The target is a HAD-superfamily hydrolase (subfamily IA, variant 1) from Desulfurococcus.

Target sequence: MRCVRTIVVDVDGTLIPSLVDFEGLRERIRRELGVSHELKPLGLSLSRLPLSDEEKQKAWRIVEEEELRTIALLDPEALRGNIEGLRRLAAEGFRIVIATHRSMETLKPVIEKLGLAGYITEAVTRDYSIDRVEQLRYLKARYGDIVFIGDTVYDEDASARAGVEFHRVASHSDLANVLKLLEDRCREAL

Starting minibinder: MIEVSNVKDFSDLYEAVKEYFRRRGLGGNVRIVSLGSFDDDDSVDYRATVLYRDKEIRIDFRARK

The two are predicted to dock like this:
Amino acid sequence: MRCVRTIVVDVDGTLIPSLVDFEGLRERIRRELGVSHELKPLGLSLSRLPLSDEEKQKAWRIVEEEELRTIALLDPEALRGNIEGLRRLAAEGFRIVIATHRSMETLKPVIEKLGLAGYITEAVTRDYSIDRVEQLRYLKARYGDIVFIGDTVYDEDASARAGVEFHRVASHSDLANVLKLLEDRCREAL
Amino acid sequence: MIEVSNVKDFSDLYEAVKEYFRRRGLGGNVRIVSLGSFDDDDSVDYRATVLYRDKEIRIDFRARK
Repeated sequence: MRCVRTIVVDVDGTLIPSLVDFEGLRERIRRELGVSHELKPLGLSLSRLPLSDEEKQKAWRIVEEEELRTIALLDPEALRGNIEGLRRLAAEGFRIVIATHRSMETLKPVIEKLGLAGYITEAVTRDYSIDRVEQLRYLKARYGDIVFIGDTVYDEDASARAGVEFHRVASHSDLANVLKLLEDRCREAL
Repeated sequence: MIEVSNVKDFSDLYEAVKEYFRRRGLGGNVRIVSLGSFDDDDSVDYRATVLYRDKEIRIDFRARK
């Protein structure tokens, strides 16, 4: 197996538990904007609907409020395996990169609460693009070969379209095992 | 290239970008779209890409080791 030392990690559902109530967000946005759209996936739907700037801003504030709410629910002790796995890879010379649909404003407190601020090479958020394909193409152009770890079929599809190796996790509980696999790949390549 | 002495990680970089705009009276709708670091022999170079008033602005910081 080829050694890849740039590891791109999603946040919600991958690094941390899936704590965002997406269906509740969809319902609130439908109600407050007066739209009947499915809003799946939420971010791309919002970017493509013919919404006024005011309506888009209102929708994204609603999303950001929910993202901020989830930070209080994070338990760094329960996430120790994930945190230590990322720190170990960084100490071994891996580039640890975040690709997230969170905003930079709501990502920063996650990174701080998990004590990861000194270990992140780069973070790309929805402020760059809500389109995962665009995020991954940017990162591939910048770092060359990358591996993306995510939890959704949308992440898998986006990785295939960007030509990026993808590891799907069922939940945040799988991340530490994937990190160990990627670490071992580079030890075997010696 | 802006030399800084108090930027050591992602969190410090975030605050340095906010302060850069605040000092210039531009602290309003500043949206950080990417933050990255590029380690070098004597320094760490940081790049921030920011969206301000629909314009993309790239800012480079350097922290001496």

All structures and binding outcomes here are computed predictions, and none has been measured.

## Position 9

Does changing the binder's aspartate 9 to valine compromise predicted recognition of the target?

Result: Yes, recognition is predicted to suffer. Neither the starting design nor this loop variant is placed reliably on the target, so contacts cannot explain why.

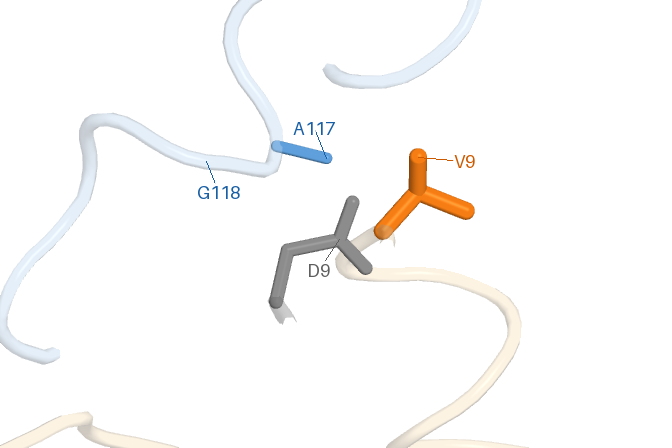
Aspartate 9 to valine with target Ala117 and Gly118, showing the old side chain in gray, the new in orange and target residues in blue. Dashes in these pictures mark polar contacts in a single prediction; a bond that most other predictions lack is treated as absent in the text.

## Positions 31 and 34

Do arginine 31 to lysine and serine 34 to glutamate, in the binder's second strand, make the modelled association less stable?

Result: Yes, it is predicted to be less stable. Placement remains uncertain, leaving no structural explanation, and the starting design stays the running best.

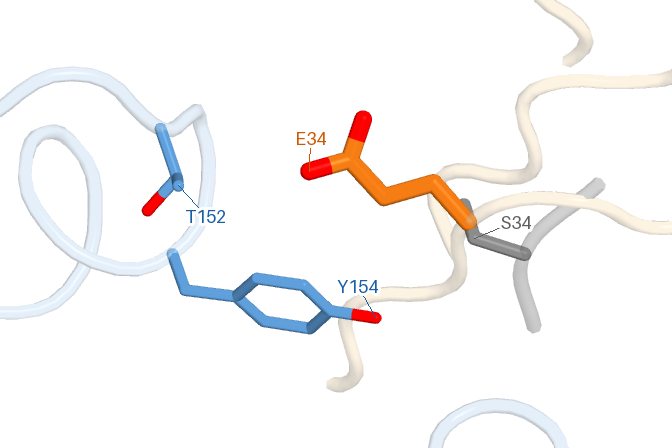
Serine 34 to glutamate with target Thr152 and Tyr154, the old binder laid onto the new pose.

## Positions 10, 36 and 38

Do phenylalanine 10 to isoleucine, glycine 36 to arginine and phenylalanine 38 to valine raise, lower or preserve predicted binding?

Result: They raise it greatly, and this variant becomes the running best. A credible pose emerges. Ile10, in the binder's first helix, finds nonpolar partners in target Ile111 and Ile120. Binder Arg36 rests against target Glu122 and Arg142, despite sharing the latter's charge, while binder Val38 makes no lasting contact. No single substitution can be credited.

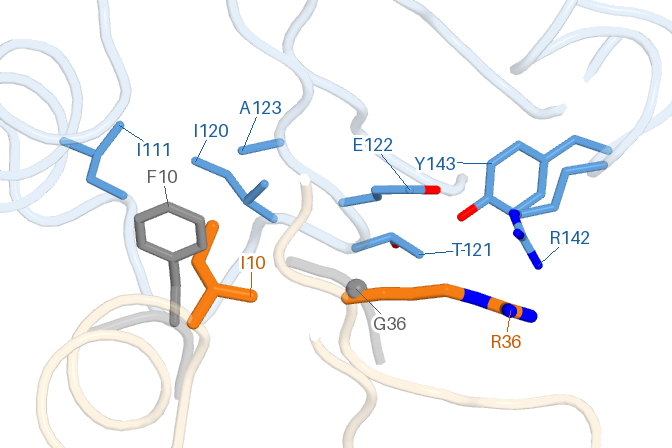
Phenylalanine 10 to isoleucine and glycine 36 to arginine, with target Ile111, Ile120, Glu122 and Arg142.

## Positions 36 and 51

Do arginine 36 to alanine and leucine 51 to tyrosine bring stronger predicted binding than the running best?

Result: Yes, stronger binding is predicted, and both carry forward. Binder Ala36 still meets target Glu122 but puts no positive charge beside target Arg142, which now forms a salt bridge with binder Asp40. Tyr51, on the binder's third strand, only grazes target Asp127 and Tyr128. Relief of repulsion is a plausible cause, though the substitutions are not separated.

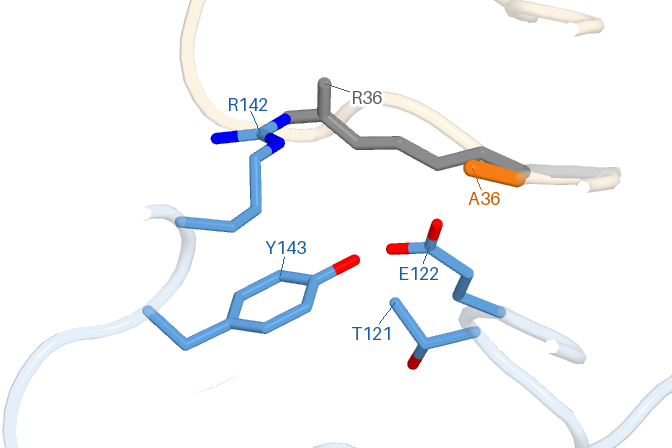
Arginine 36 to alanine, with target Glu122 and Arg142.

## Positions 31 and 38

Do arginine 31 to histidine and valine 38 to methionine compromise modelled recognition?

Result: Yes, predicted recognition declines. Binder Arg31 lies against target Asp127 and hydrogen-bonds to its backbone, whereas the shorter histidine hardly reaches it. Either residue at binder position 38 merely brushes target Arg142, so position 31 is the likelier cause.

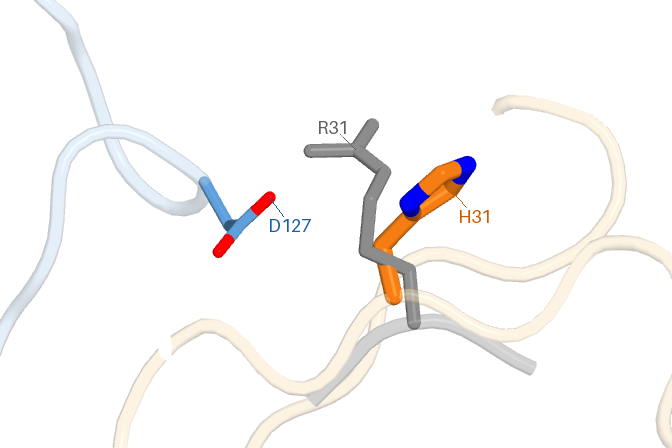
Arginine 31 to histidine, with target Asp127.

## Positions 9, 36 and 47

Do aspartate 9 to serine, alanine 36 to glycine and arginine 47 to tryptophan destabilize the predicted association?

Result: Yes, it is predicted to be far less stable, with no dependable pose. In the running best, binder Asp9 sits against target Ala117 and Gly118, and binder Ala36 against target Glu122. Flexible glycine may loosen the strand, or bulky tryptophan may fit poorly despite removing a positive charge near target Arg142.

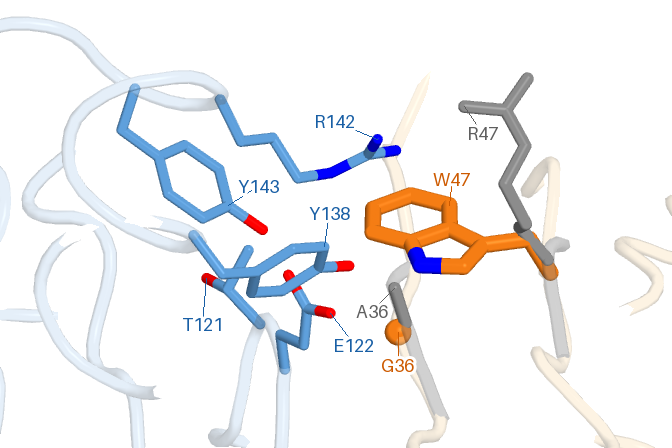
Arginine 47 to tryptophan and alanine 36 to glycine, with target Glu122, Tyr138 and Arg142.

## Position 33

Does valine 33 to alanine raise, lower or preserve predicted binding?

Result: It raises it greatly, giving a new running best. Binder Ala33 keeps valine's contacts with target Asp127 and Tyr128 and adds backbone hydrogen bonding with target Thr125. The smaller side chain probably lets the strand settle closer. Binder Tyr14 also gains a hydrogen bond to target Glu105, and binder Tyr51 settles on target Asp127, although binder Ile10 leaves target Ile111.

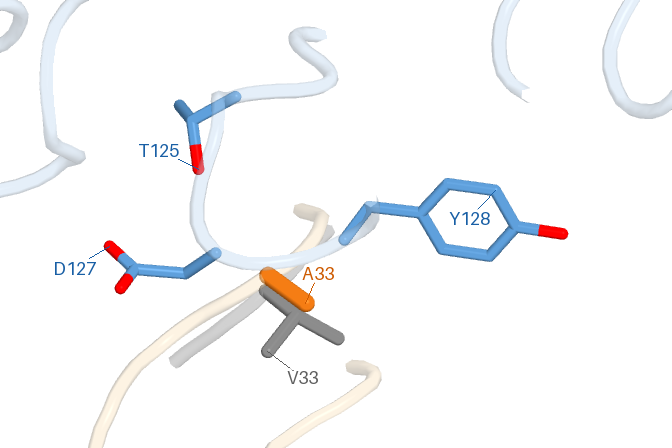
Valine 33 to alanine, with target Thr125, Asp127 and Tyr128.

## Position 37

Does serine 37 to glutamine bring stronger predicted binding than the running best?

Result: No, predicted binding is about equal, and serine stays. Both binder residues pair with target Thr121 through the backbone, which may explain the tolerance. Glutamine's added hydrogen bond to the backbone of target Ile120 brings no evident benefit.

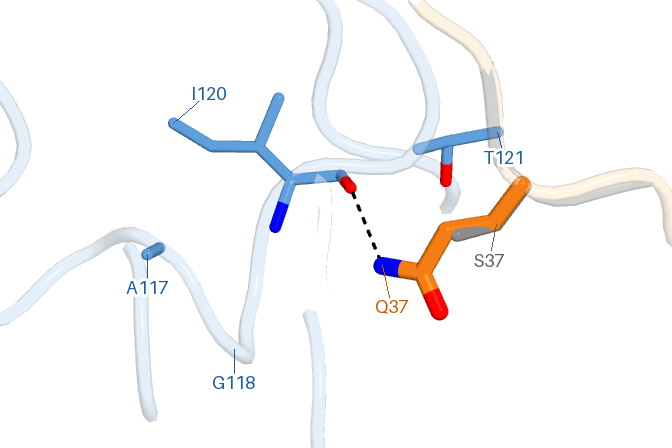
Serine 37 to glutamine, with target Ile120 and Thr121.

## Positions 34 and 36

Do serine 34 to valine and alanine 36 to arginine compromise predicted recognition?

Result: Yes, modelled recognition suffers severely. Binder Val34 touches target Glu122 without serine's hydrogen bond, and binder Arg36 only skims target Thr121 and Glu122. Salt bridges from binder Asp39 and Asp40 to target Arg95 and Arg142, respectively, disappear, suggesting a displaced loop.

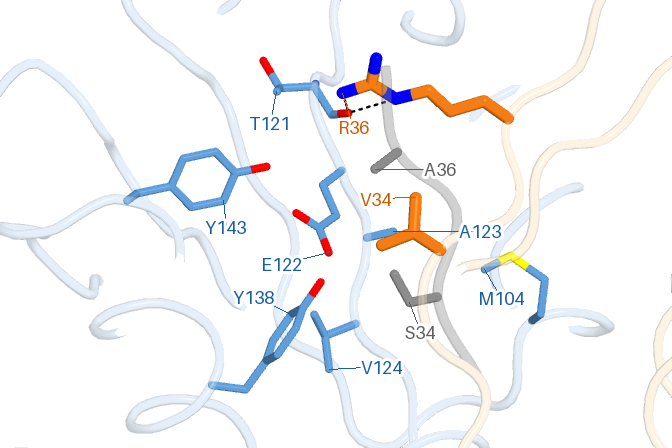
Serine 34 to valine and alanine 36 to arginine, with target Thr121 and Glu122.

## Positions 32 and 36

Do isoleucine 32 to proline and alanine 36 to arginine make the computed association less stable?

Result: Yes, lower stability is predicted. Binder Pro32 still contacts target Met104, but the backbone hydrogen bond to target Thr125 is gone, consistent with proline's missing amide hydrogen. Binder Arg36 brings like charge back beside target Arg142, and binder Tyr14 and Lys18 lose their bonds to target Glu105. Either substitution could contribute.

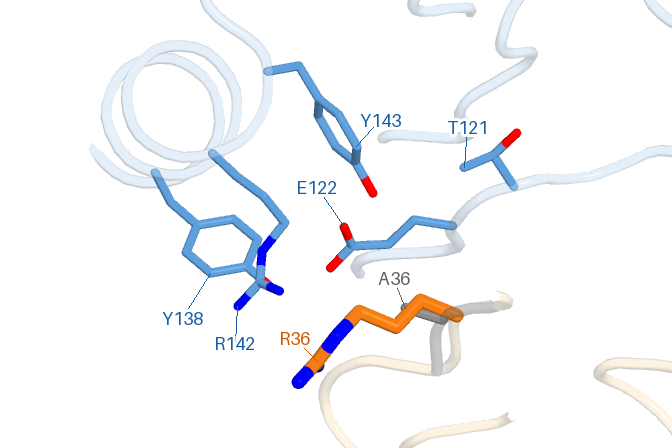
Alanine 36 to arginine, with target Glu122 and Arg142.

## Position 39

Does aspartate 39 to proline raise, lower or preserve modelled binding?

Result: It lowers predicted binding. Proline cannot keep this binder loop position's salt bridge with target Arg95. Binder Asp40 takes over that partner but abandons target Arg142, suggesting that both aspartates are needed to serve both arginines.

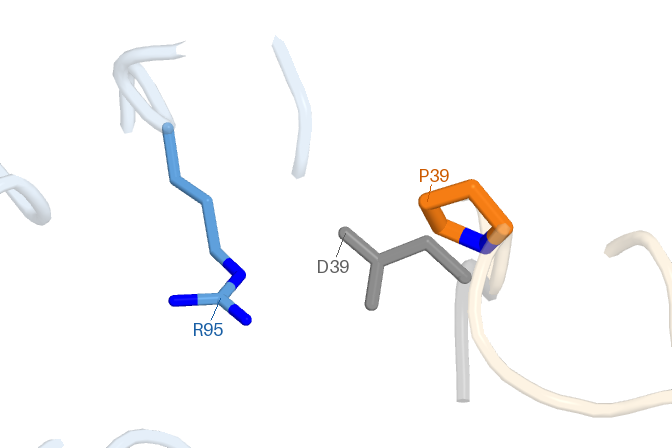
Aspartate 39 to proline, with target Arg95.

## Position 34

Does serine 34 to valine alone bring stronger predicted binding than the running best?

Result: No, predicted binding weakens sharply. Binder Ser34 hydrogen-bonds to target Glu122, while valine only brushes that residue, Met104 and Ala123. Binder Tyr14 loses its hydrogen bond, and binder Asp39 and Asp40 their salt bridges. A branched, nonpolar side chain here seems to unsettle the wider interface.

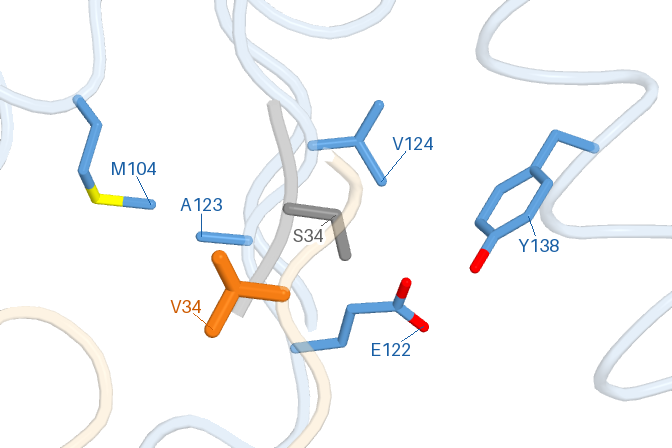
Serine 34 to valine, with target Met104, Glu122 and Ala123.

## Positions 9 and 37

Do aspartate 9 to asparagine and serine 37 to glutamine compromise computed recognition?

Result: No, predicted recognition is essentially unaffected, and the running best stands. Binder Asn9 keeps target Ala117 but loses Gly118, and binder Gln37 retains the backbone pairing with target Thr121. The charge at position 9 appears dispensable.

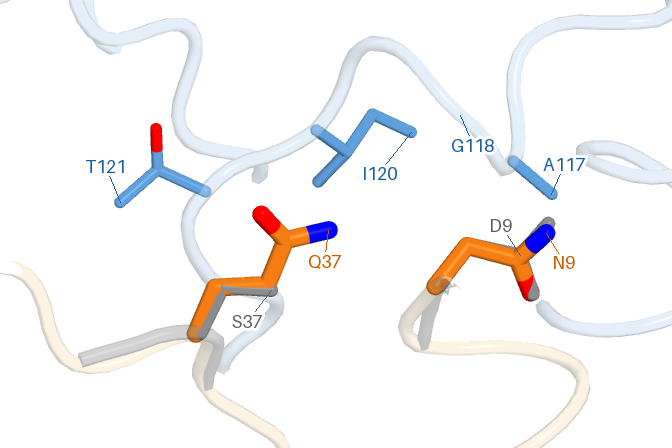
Aspartate 9 to asparagine and serine 37 to glutamine, with target Ala117, Gly118 and Thr121.

## Position 56

Does glutamate 56 to leucine make the modelled association less stable?

Result: No, predicted stability is about the same, and glutamate stays. Leu56, on the binder's fourth strand, gains contact with target Tyr128. Meanwhile binder Tyr51 loosens from target Asp127 and binder Ser34 loses its hydrogen bond to target Glu122. That bond alone therefore probably does not explain the cost of valine at position 34.

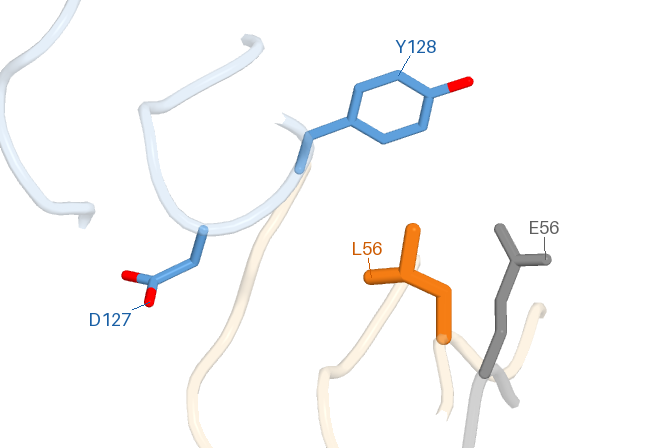
Glutamate 56 to leucine, with target Asp127 and Tyr128.

## Positions 36, 51 and 52

Do alanine 36 to arginine, tyrosine 51 to leucine and tyrosine 52 to leucine raise, lower or preserve predicted binding?

Result: They lower it. Binder Arg36 again approaches target Arg142, and binder Asp39 and Asp40 lose their salt bridges. Binder Leu51 scarcely meets target Asp127, while position 52 has no stable contact either way. Repulsion and poorer packing may both contribute.

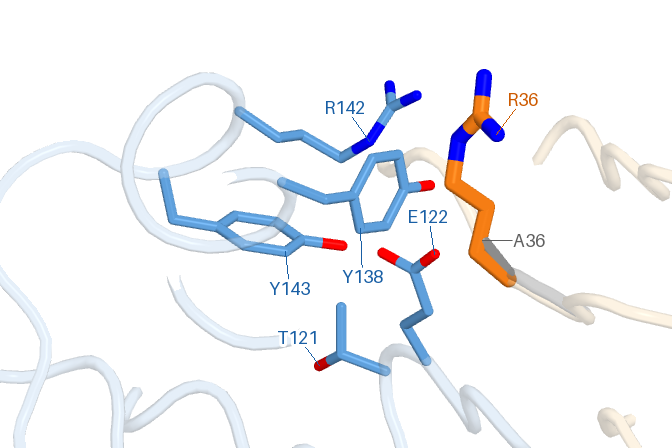
Alanine 36 to arginine, with target Glu122 and Arg142.

## Positions 28, 34 and 37

Do glycine 28 to lysine, serine 34 to valine and serine 37 to glutamine bring stronger predicted binding than the running best?

Result: No, much weaker binding is predicted. Binder position 28 stays clear of the target, but Val34 and Gln37 lose their bonds to target Glu122 and Thr121. Binder Arg31 loses its packing against target Asp127, and the loop's salt bridges break. Valine is the main suspect, since it is costly alone and glutamine is not.

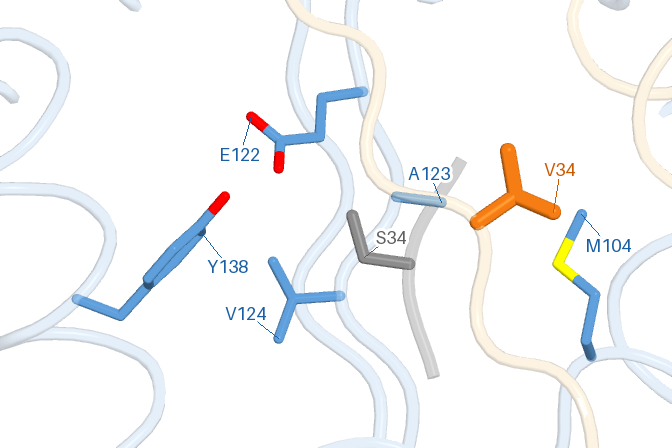
Serine 34 to valine, with target Met104, Glu122 and Ala123.

## Positions 32, 35 and 47

Do isoleucine 32 to glutamine, leucine 35 to asparagine and arginine 47 to valine compromise modelled recognition?

Result: Yes, predicted recognition falls steeply, and the pose becomes unreliable. Binder Ile32 and Leu35 both nestle against target Met104, so polar replacements plausibly spoil a hydrophobic patch. The part played by position 47 is unresolved.

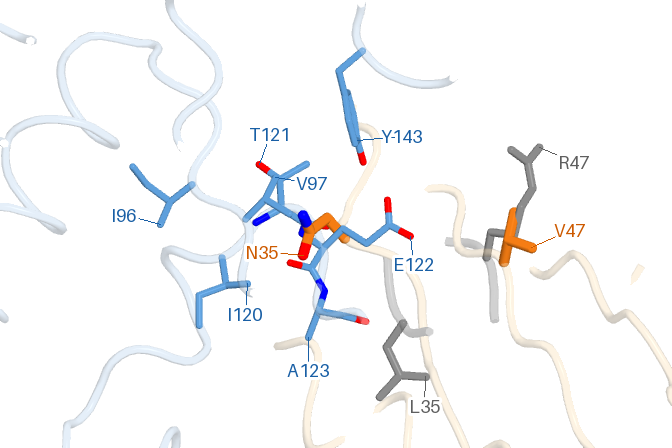
Leucine 35 to asparagine and arginine 47 to valine, laid onto the earlier design's pose, with target Ile120, Ala123 and Tyr143.

## Position 15

Does glutamate 15 to aspartate make the predicted association less stable?

Result: No, computed stability hardly changes, and glutamate stays. The shorter acid on the binder's helix loses packing against target Lys108 but keeps the salt bridge, which apparently suffices.

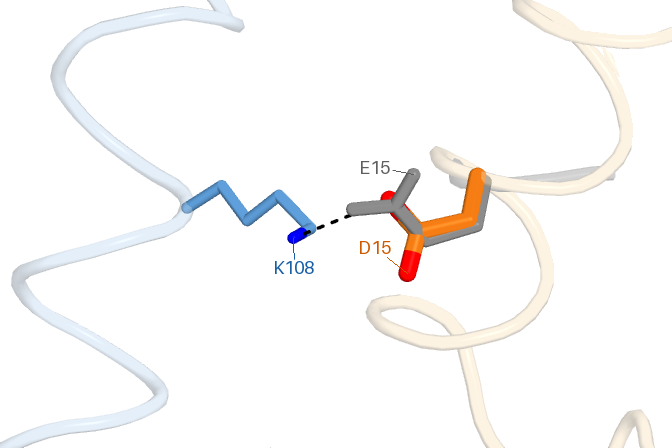
Glutamate 15 to aspartate, with target Lys108.

## What this target favors

The best design overall carries phenylalanine 10 to isoleucine, valine 33 to alanine, glycine 36 to alanine, phenylalanine 38 to valine and leucine 51 to tyrosine. It has a confidently modelled interface and is predicted to bind far better than the start.

Final sequence: MIEVSNVKDISDLYEAVKEYFRRRGLGGNVRIASLASVDDDDSVDYRATVYYRDKEIRIDFRARK

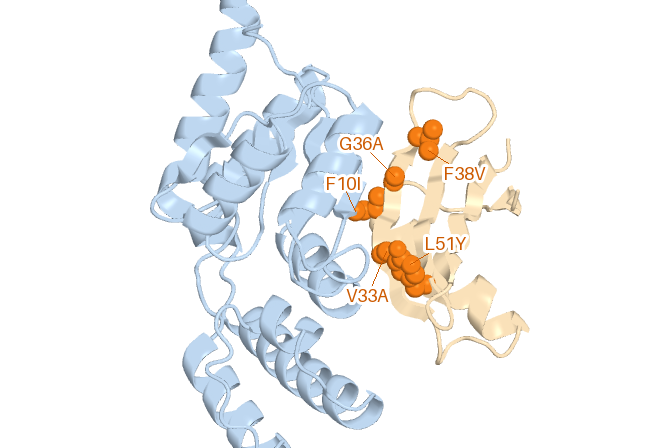
The final complex, with the target pale blue, the binder pale orange and side chains that differ from the start as orange spheres.

The predictions favor a binder strand whose backbone pairs with target Thr121, Ala123 and Thr125. Along it, they favor small side chains at 33, 34 and 36 (alanine, serine and alanine), hydrophobic ones at 32 and 35 against target Met104, and arginine at 31 against target Asp127.

In the model, the binder's helix adds nonpolar Ile10 against target Ile120, Tyr14 and Lys18 bonding to target Glu105, and an acid at 15 for target Lys108. Binder Asp39 and Asp40 complement target Arg95 and Arg142.

The predictions disfavor valine at binder positions 33 and 34 and proline at 39. With less certainty, since these were tested only in combinations, they also discourage arginine in place of Ala36 and proline or polar residues in the hydrophobic patch.